# Substitutions in a nanobody against an Atribacteria host attachment protein

The target is a host attachment protein from an Atribacteria bacterium, or possibly one domain of it. The site is largely helical, with hydrophobic side chains lying among charged ones. Nothing here rests on binding measurements, as all structures and effects are predicted.

Target sequence: MEKLFGLWVDHEKAIIVSLIDGSHKVTNVESDIEGRFRLKGGSRSNTPWGIQSATSESKRDFRYIKHLNIYFQHIIDLLKDAKQIYIFGPGEAKFELKKKIEKNNILLDKISDIETTDKLTEPQIVAKVKKYFEEE

Starting nanobody: QVQLQESGGGLVQPGGSLRLSCTASESLSGFDIYGWYRQISGKERELVARIIEFLDITDYSDSVKGRFTITRDNTKNTVYLQMNSLKRGDTAVYYCNAVGFGIIPDEEIWGQGTQVTVSS

The two are predicted to dock like this:
Amino acid sequence: MEKLFGLWVDHEKAIIVSLIDGSHKVTNVESDIEGRFRLKGGSRSNTPWGIQSATSESKRDFRYIKHLNIYFQHIIDLLKDAKQIYIFGPGEAKFELKKKIEKNNILLDKISDIETTDKLTEPQIVAKVKKYFEEE
Amino acid sequence: QVQLQESGGGLVQPGGSLRLSCTASESLSGFDIYGWYRQISGKERELVARIIEFLDITDYSDSVKGRFTITRDNTKNTVYLQMNSLKRGDTAVYYCNAVGFGIIPDEEIWGQGTQVTVSS
Repeated sequence: MEKLFGLWVDHEKAIIVSLIDGSHKVTNVESDIEGRFRLKGGSRSNTPWGIQSATSESKRDFRYIKHLNIYFQHIIDLLKDAKQIYIFGPGEAKFELKKKIEKNNILLDKISDIETTDKLTEPQIVAKVKKYFEEE
Repeated sequence: QVQLQESGGGLVQPGGSLRLSCTASESLSGFDIYGWYRQISGKERELVARIIEFLDITDYSDSVKGRFTITRDNTKNTVYLQMNSLKRGDTAVYYCNAVGFGIIPDEEIWGQGTQVTVSS
């Protein structure tokens, strides 16, 4: 059965809303990345860590990339039945996830929109997803 | 099993150019990182360039920045290394590499290597 999915995503977590037959289901996926990234706190720079830390040449960067890949793959596994996918969130994670989804033959061309938003509460995310697909 | 085959190596004068190709026997859709490494005689294999596709990142070693360019052609399952302004110090065996991060286990594959010799 094919489903309509909307999700809010950043590097810490994803909140996935599936819609079917007038009801909805919310699934949360949490990343191990923020725990590792933040728990190194005393030795880490005070600068925001985005793409810059992922550009390092060292083999230690592979652990960050591996954890990020595992996190995105869990999201993708939950989207297997998608008819349409609406992605939103505050930073680069949504664009990175989009690129990972586009390598998946089953989900190719299922992303209908991608939008930058601030952090939202779970009820706000649910409402945003319902509104998006009502207008379709 | 996916296999990688390098080509395009050879003899070139200092200041010259070569383009290396790495062709996969099957689709690379299960892989996340594509790269070129080299082994200079008597030294450990070192990174030359890599693409981390879903992060939109391309890395180069300091010794090749501005001279080498890595690209990927998804339609041909091929990774390229354009090498310009070659120096004698670039003489090495060049290896193509692909790395996939699965849930169980990680997959890493290597080509057989192609010799690049920069000599007058």

Numbering runs sequentially along each chain, without an antibody numbering scheme. Each variant is compared with the parent sequence, meaning the best design so far.

## F31->M/E53->S

Following F31->M/E53->S, predicted binding to the target is reduced. In the parent, both positions engage target K103, F31 through its backbone and E53 through a salt bridge. Serine cannot supply that charge, which may matter, but the variant has no reliable pose to inspect.

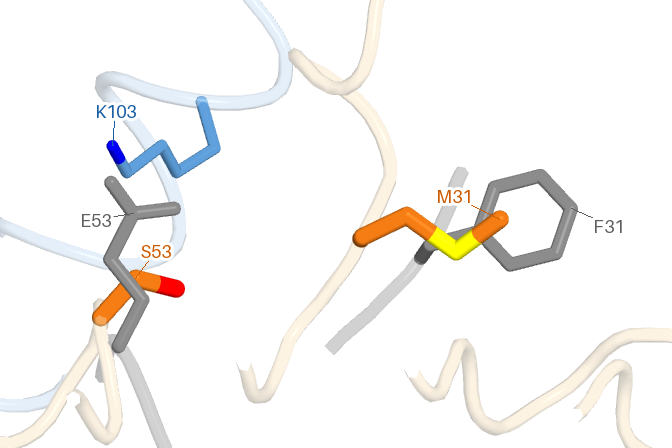
F31->M/E53->S near target K103, with old side chains in gray, new ones in orange and target residues in blue. The close-ups each come from a single predicted structure, whose polar contacts are dashed; the text counts only contacts that most of the models share.

## S29->N/F101->L

The complex bearing S29->N/F101->L is predicted to be tighter than the parent's. In CDR3, F101 lies against target F62, I65, K66 and N69. In a shifted pose, leucine keeps only the packing and backbone hydrogen bond with N69, while binder position 29 still just grazes target K103. The contacts do not explain the gain. This variant becomes the parent sequence.

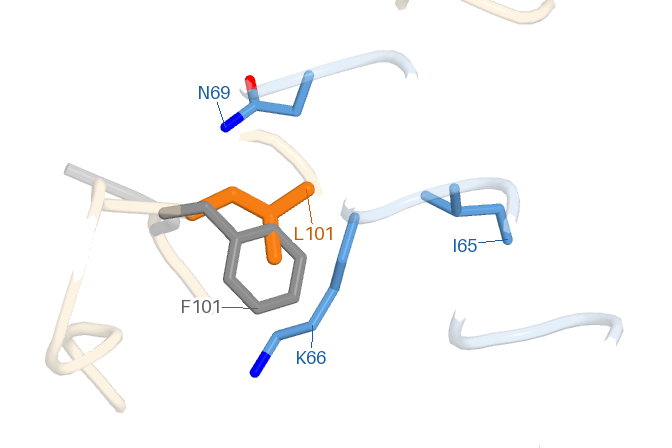
F101->L near target I65, K66 and N69, with the old binder laid onto the new pose.

## L28->N/F31->D/F54->M

L28->N/F31->D/F54->M renders the binder neither more nor less potent in predicted binding. Methionine preserves the packing of F54, in CDR2, against target I65, L68, N69 and F72, though not K100. Binder N28 makes no lasting contact, and D31 hydrogen-bonds to target N69 in place of K103. As the pose moves, new packing by binder I33 may offset lost salt bridges to target K100 and K103. The parent stays.

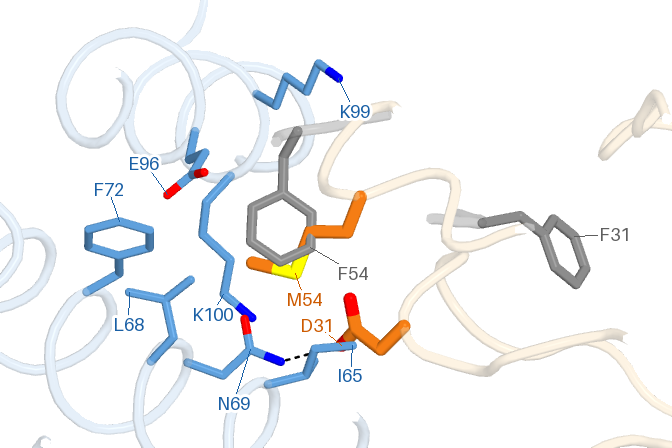
F31->D/F54->M beside target I65, L68, N69, F72 and K100.

## Y34->L/L101->F

Following Y34->L/L101->F, binding is predicted to weaken. Binder position 34 loses its light touch on target K103. The restored phenylalanine covers target I65, K66 and N69, but the pose shifts and the backbone hydrogen bond to N69 disappears. Broader packing need not mean a better fit.

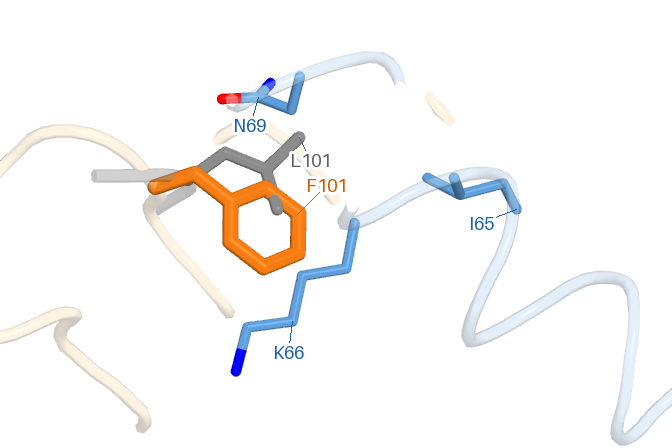
L101->F near target I65, K66 and N69, with the old binder laid onto the new pose.

## R50->N/F54->K/D59->L

With R50->N/F54->K/D59->L, the modelled complex is likely much looser, and no dependable pose emerges. The substitutions remove the arginine that contacts target W49 and the ring that sits among target I65, L68 and F72; binder D59 has no stable partner to lose. Placing a charge in that hydrophobic patch, near target K100, is a plausible cause.

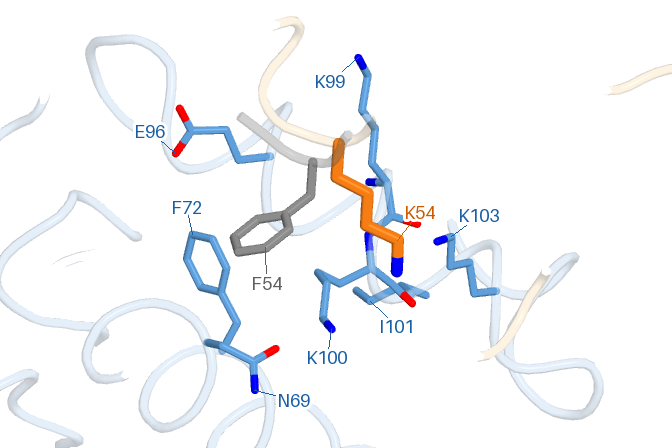
F54->K near target N69, F72 and K100, with the variant laid onto the earlier pose.

## I52->F/D59->Y

I52->F/D59->Y renders the binder less potent in predicted binding. Binder I52 rests on target I65, and phenylalanine extends this contact to F62. The new tyrosine merely brushes target I51. The pose moves, suggesting that the added bulk may displace the binder.

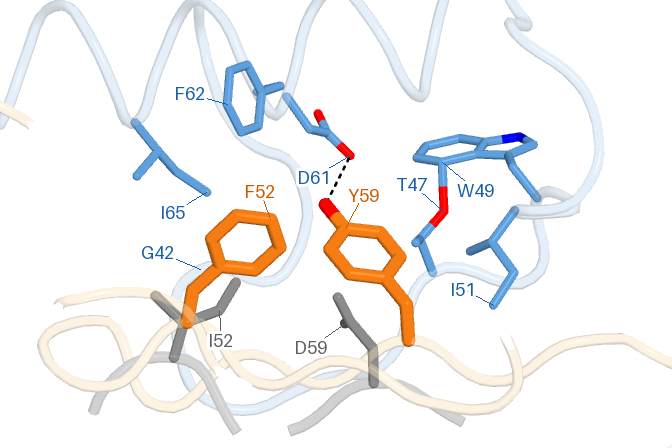
I52->F/D59->Y near target I51, F62 and I65.

## R50->K/I57->R

Following R50->K/I57->R, predicted binding is greatly enhanced. Binder position 57 exchanges packing on target L39 for a salt bridge with target D61. Lysine at binder position 50 gives up the arginine's hydrogen bond to the target W49 backbone and most of its packing. The new charge pair probably drives the gain, although the shifted pose also brings binder D59 near the like-charged D61. Both substitutions are carried forward.

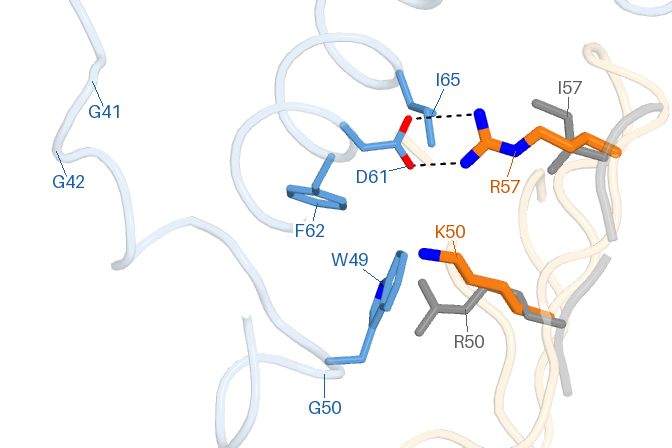
R50->K/I57->R near target W49 and D61.

## D32->G/Y34->W

The complex bearing D32->G/Y34->W is expected to be far looser than the parent's. In CDR1, D32 forms a salt bridge with target K100 and Y34 a hydrogen bond with target K103. Neither replacement holds a contact, and binder F31 also releases K103. New salt bridges from binder K50 and D56 in the altered pose apparently cannot compensate.

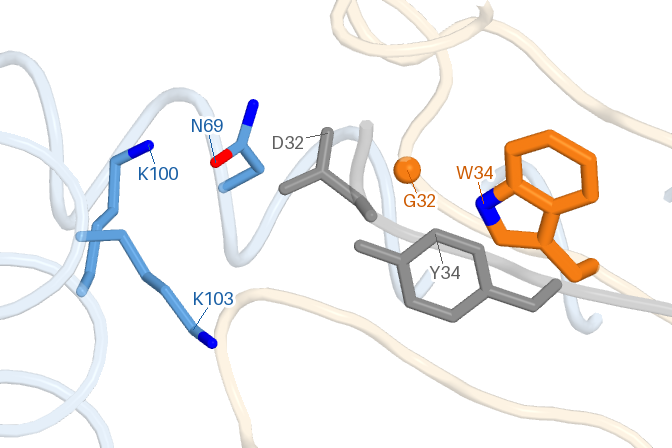
D32->G/Y34->W near target K100 and K103.

## I52->L/F54->Y/L55->R

I52->L/F54->Y/L55->R renders the binder much less potent in predicted binding. Binder position 52 moves from target I65 to F62, and position 54 leaves its patch around L68 and F72 for target Y64 and I65. Arginine loses the contact that L55 makes with target E96. Bonds from binder F31, Y34 and E53 to target K103 also break, so CDR2 seems to have slipped and taken its neighbors along.

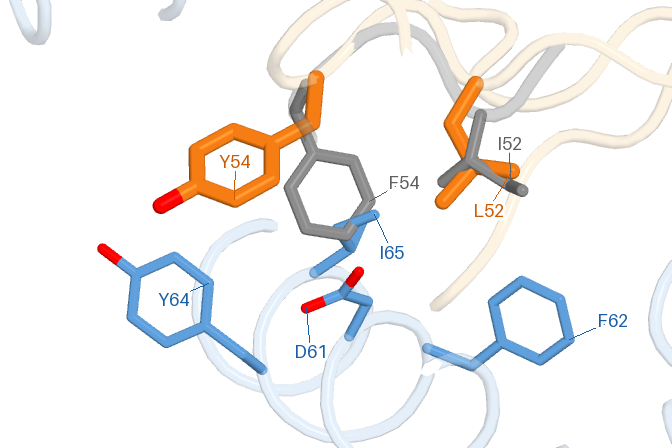
I52->L/F54->Y near target F62, Y64 and I65, with the old binder laid onto the new pose.

## F31->Y/D32->R

Following F31->Y/D32->R, predicted binding falls sharply and the binder has no convincing placement. In the parent, the F31 backbone bonds to target K103 and D32 pairs with target K100. Arginine reverses the charge facing these lysines, making repulsion a likely contributor.

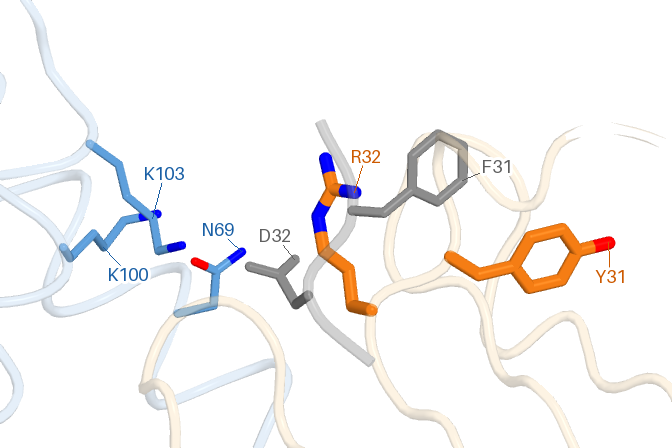
F31->Y/D32->R near target K100 and K103.

## F31->L/I33->P/L55->F

With F31->L/I33->P/L55->F, the modelled complex is likely much looser, with no trustworthy pose. The original residues contact target K103, W49 and E96, respectively. Proline restricts the backbone and could distort CDR1, but its effect cannot be separated from the others.

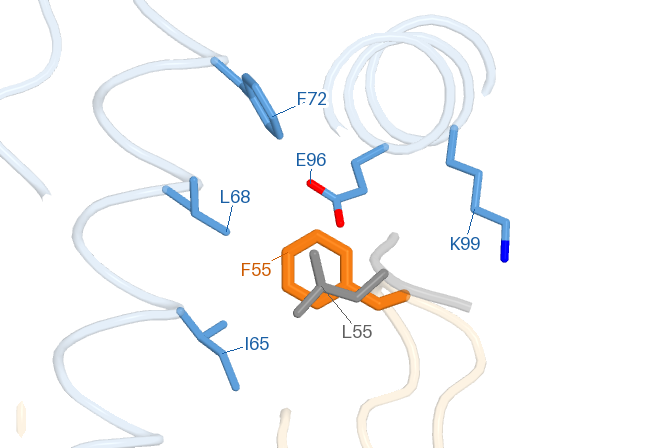
L55->F near target I65, L68, F72, E96 and K99.

## D32->E/I52->F

D32->E/I52->F renders the binder far less potent in predicted binding. Glutamate pairs with target K103 as well as K100, and phenylalanine touches target D61 as well as I65. Yet the pose shifts, and binder F31 and Y34 lose their hydrogen bonds to K103. The larger side chains may gain contacts at the expense of the overall fit.

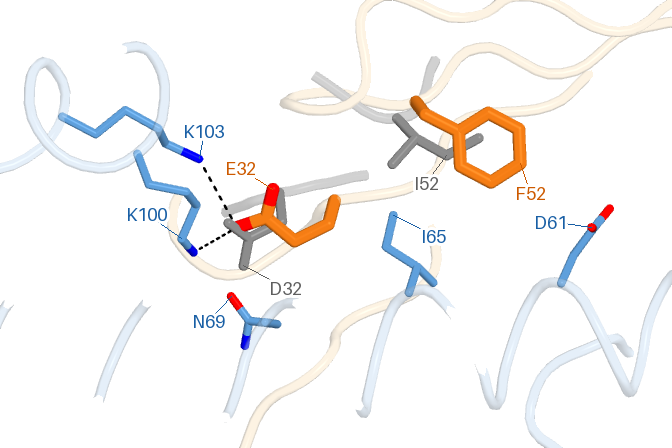
D32->E/I52->F near target D61, I65, K100 and K103.

## E53->D/V99->L/P105->G

Following E53->D/V99->L/P105->G, predicted binding is enhanced. The shorter acid retains the salt bridge to target K103, and binder position 105 remains without a steady partner. In CDR3, leucine packs against target P48 and F62, whereas valine touches W49. Binder R45 and W110 now pack against target W49, and binder E108 bonds to its backbone. This enclosure of the tryptophan may explain the gain. The variant becomes the parent sequence.

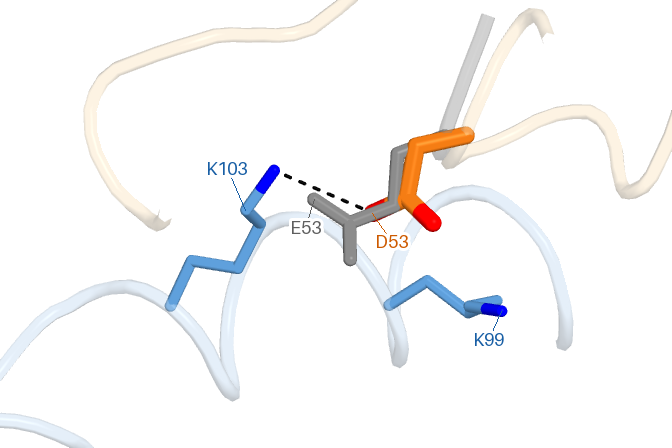
E53->D near target K99 and K103.

## I33->V/F54->W

The complex bearing I33->V/F54->W is predicted to be looser than the parent's. Valine loses a marginal contact with target F62, while tryptophan keeps the partners of binder F54 and adds target K99. However, binder Y34 no longer bonds to target K103, and binder D106 stops packing on target K66. The larger ring may disturb the surrounding fit.

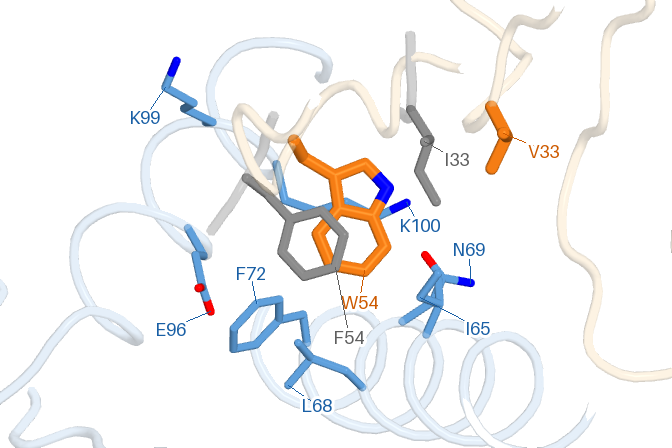
I33->V/F54->W near target I65, L68, F72 and K99.

## Y34->F/L99->I

Y34->F/L99->I leaves the binder's predicted potency about the same. Removing the hydroxyl removes a hydrogen bond to target K103, and isoleucine keeps target P48 but loses F62. Binder D32 gains a salt bridge to K103, perhaps compensating. The Y34 hydrogen bond thus appears dispensable here, though the parent is retained.

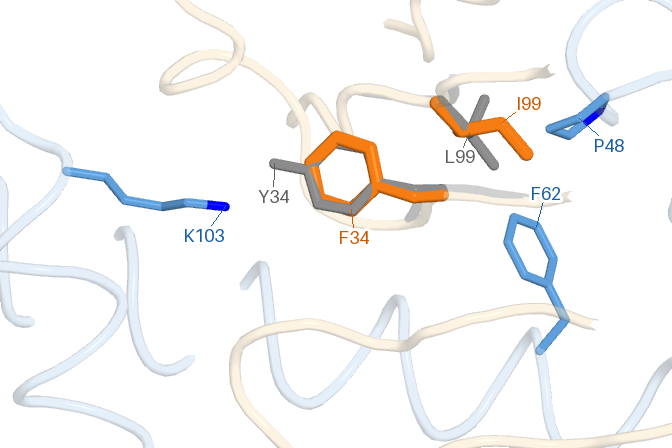
Y34->F/L99->I near target P48, F62 and K103.

## N29->D/I52->Y

Following N29->D/I52->Y, predicted binding is greatly reduced. Tyrosine keeps target I65 and adds a hydrogen bond to target D61, while aspartate has only a faint contact with target K103, where asparagine packs. Binder F31 and Y34 lose their bonds to K103. Again, a ring at binder position 52 accompanies a loss, suggesting limited room.

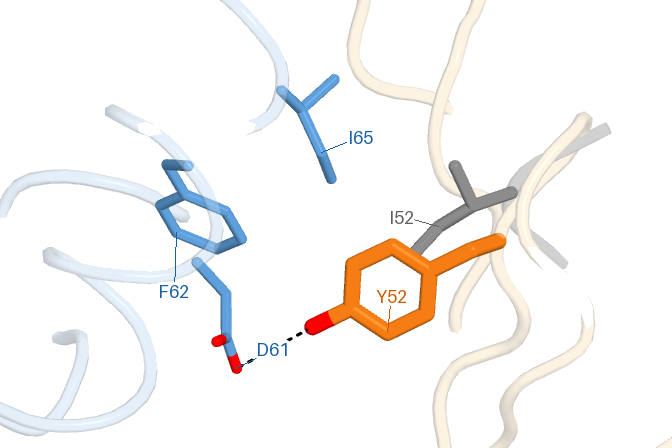
I52->Y near target D61, F62 and I65.

## F54->K/D106->S

With F54->K/D106->S, the modelled complex is likely far looser, and its pose is unresolved. Lysine replaces the ring on the hydrophobic patch around target L68 and F72, and serine removes the acid paired with target K66. Either change could be costly.

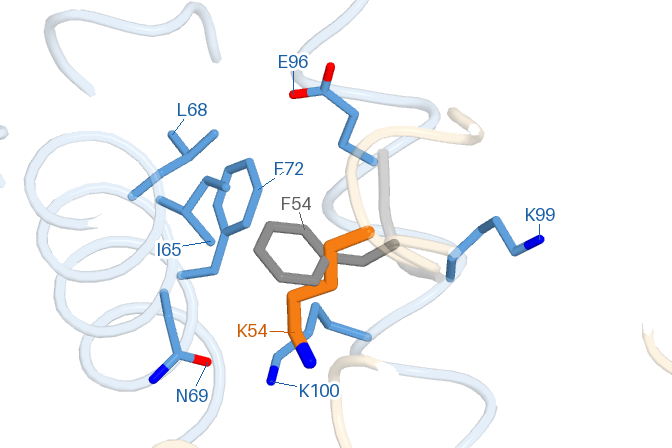
F54->K near target I65, L68 and F72, with the variant laid onto the earlier pose.

## F54->Y/L101->F

F54->Y/L101->F renders the binder less potent in predicted binding. Tyrosine trades target I65 for K99, and its hydroxyl may suit the patch poorly. Phenylalanine at binder position 101 loses target F62 but adds I51, I65, K66 and a backbone hydrogen bond to N69. The contacts alone do not account for the decline.

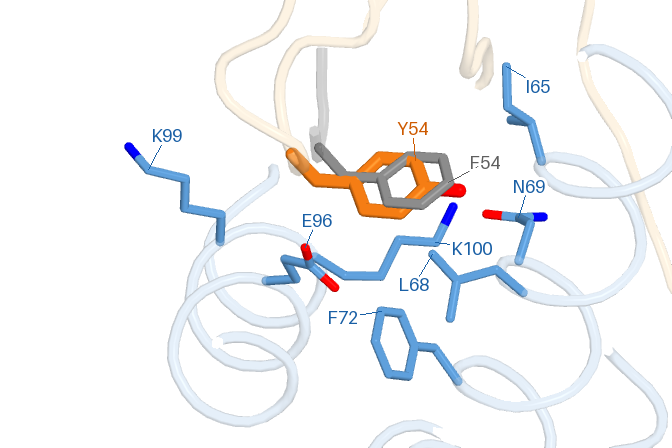
F54->Y near target I65, L68, F72 and K99.

## The final design

The best design combines S29->N/F101->L, R50->K/I57->R and E53->D/V99->L/P105->G. It is predicted to bind far better than the starting nanobody, and its interface is modelled with confidence.

Final sequence: QVQLQESGGGLVQPGGSLRLSCTASESLNGFDIYGWYRQISGKERELVAKIIDFLDRTDYSDSVKGRFTITRDNTKNTVYLQMNSLKRGDTAVYYCNALGLGIIGDEEIWGQGTQVTVSS

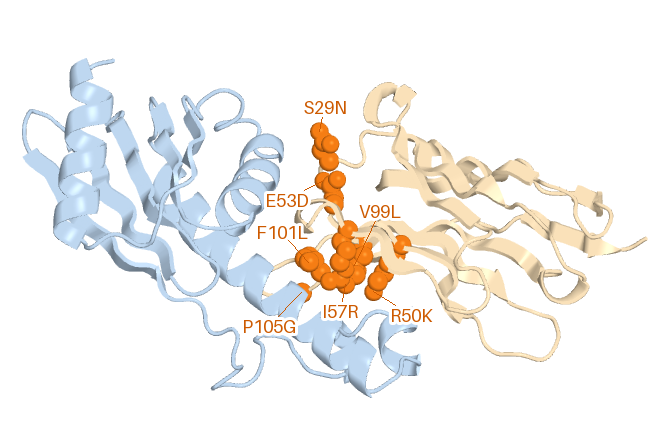
The final complex, with the target in pale blue, the binder in pale orange and the side chains that differ from the start as orange spheres.

## What the target wants from a binder

The predictions favor a hydrophobic center, with binder F54 against target I65, L68 and F72, and binder I52 against I65. Leucines at binder positions 99 and 101 cover target P48, F62 and N69, while framework residues Y37, R45 and W110 surround target W49.

Around this center, they favor complementary charges. Binder D32, D53, D56 and D106 meet target K100, K103, K99 and K66, respectively, and binder R57 meets target D61. The binder's F31 backbone also holds target K103, a bond lost in several variants predicted to be weaker.

Because substitutions come in groups, individual effects remain inferences. Still, the predictions argue against aromatic rings at binder positions 52 and 101, replacing D32, and lysine, tyrosine or tryptophan at position 54, where methionine appears tolerated. Extra contacts seem to offer little when they unseat existing ones.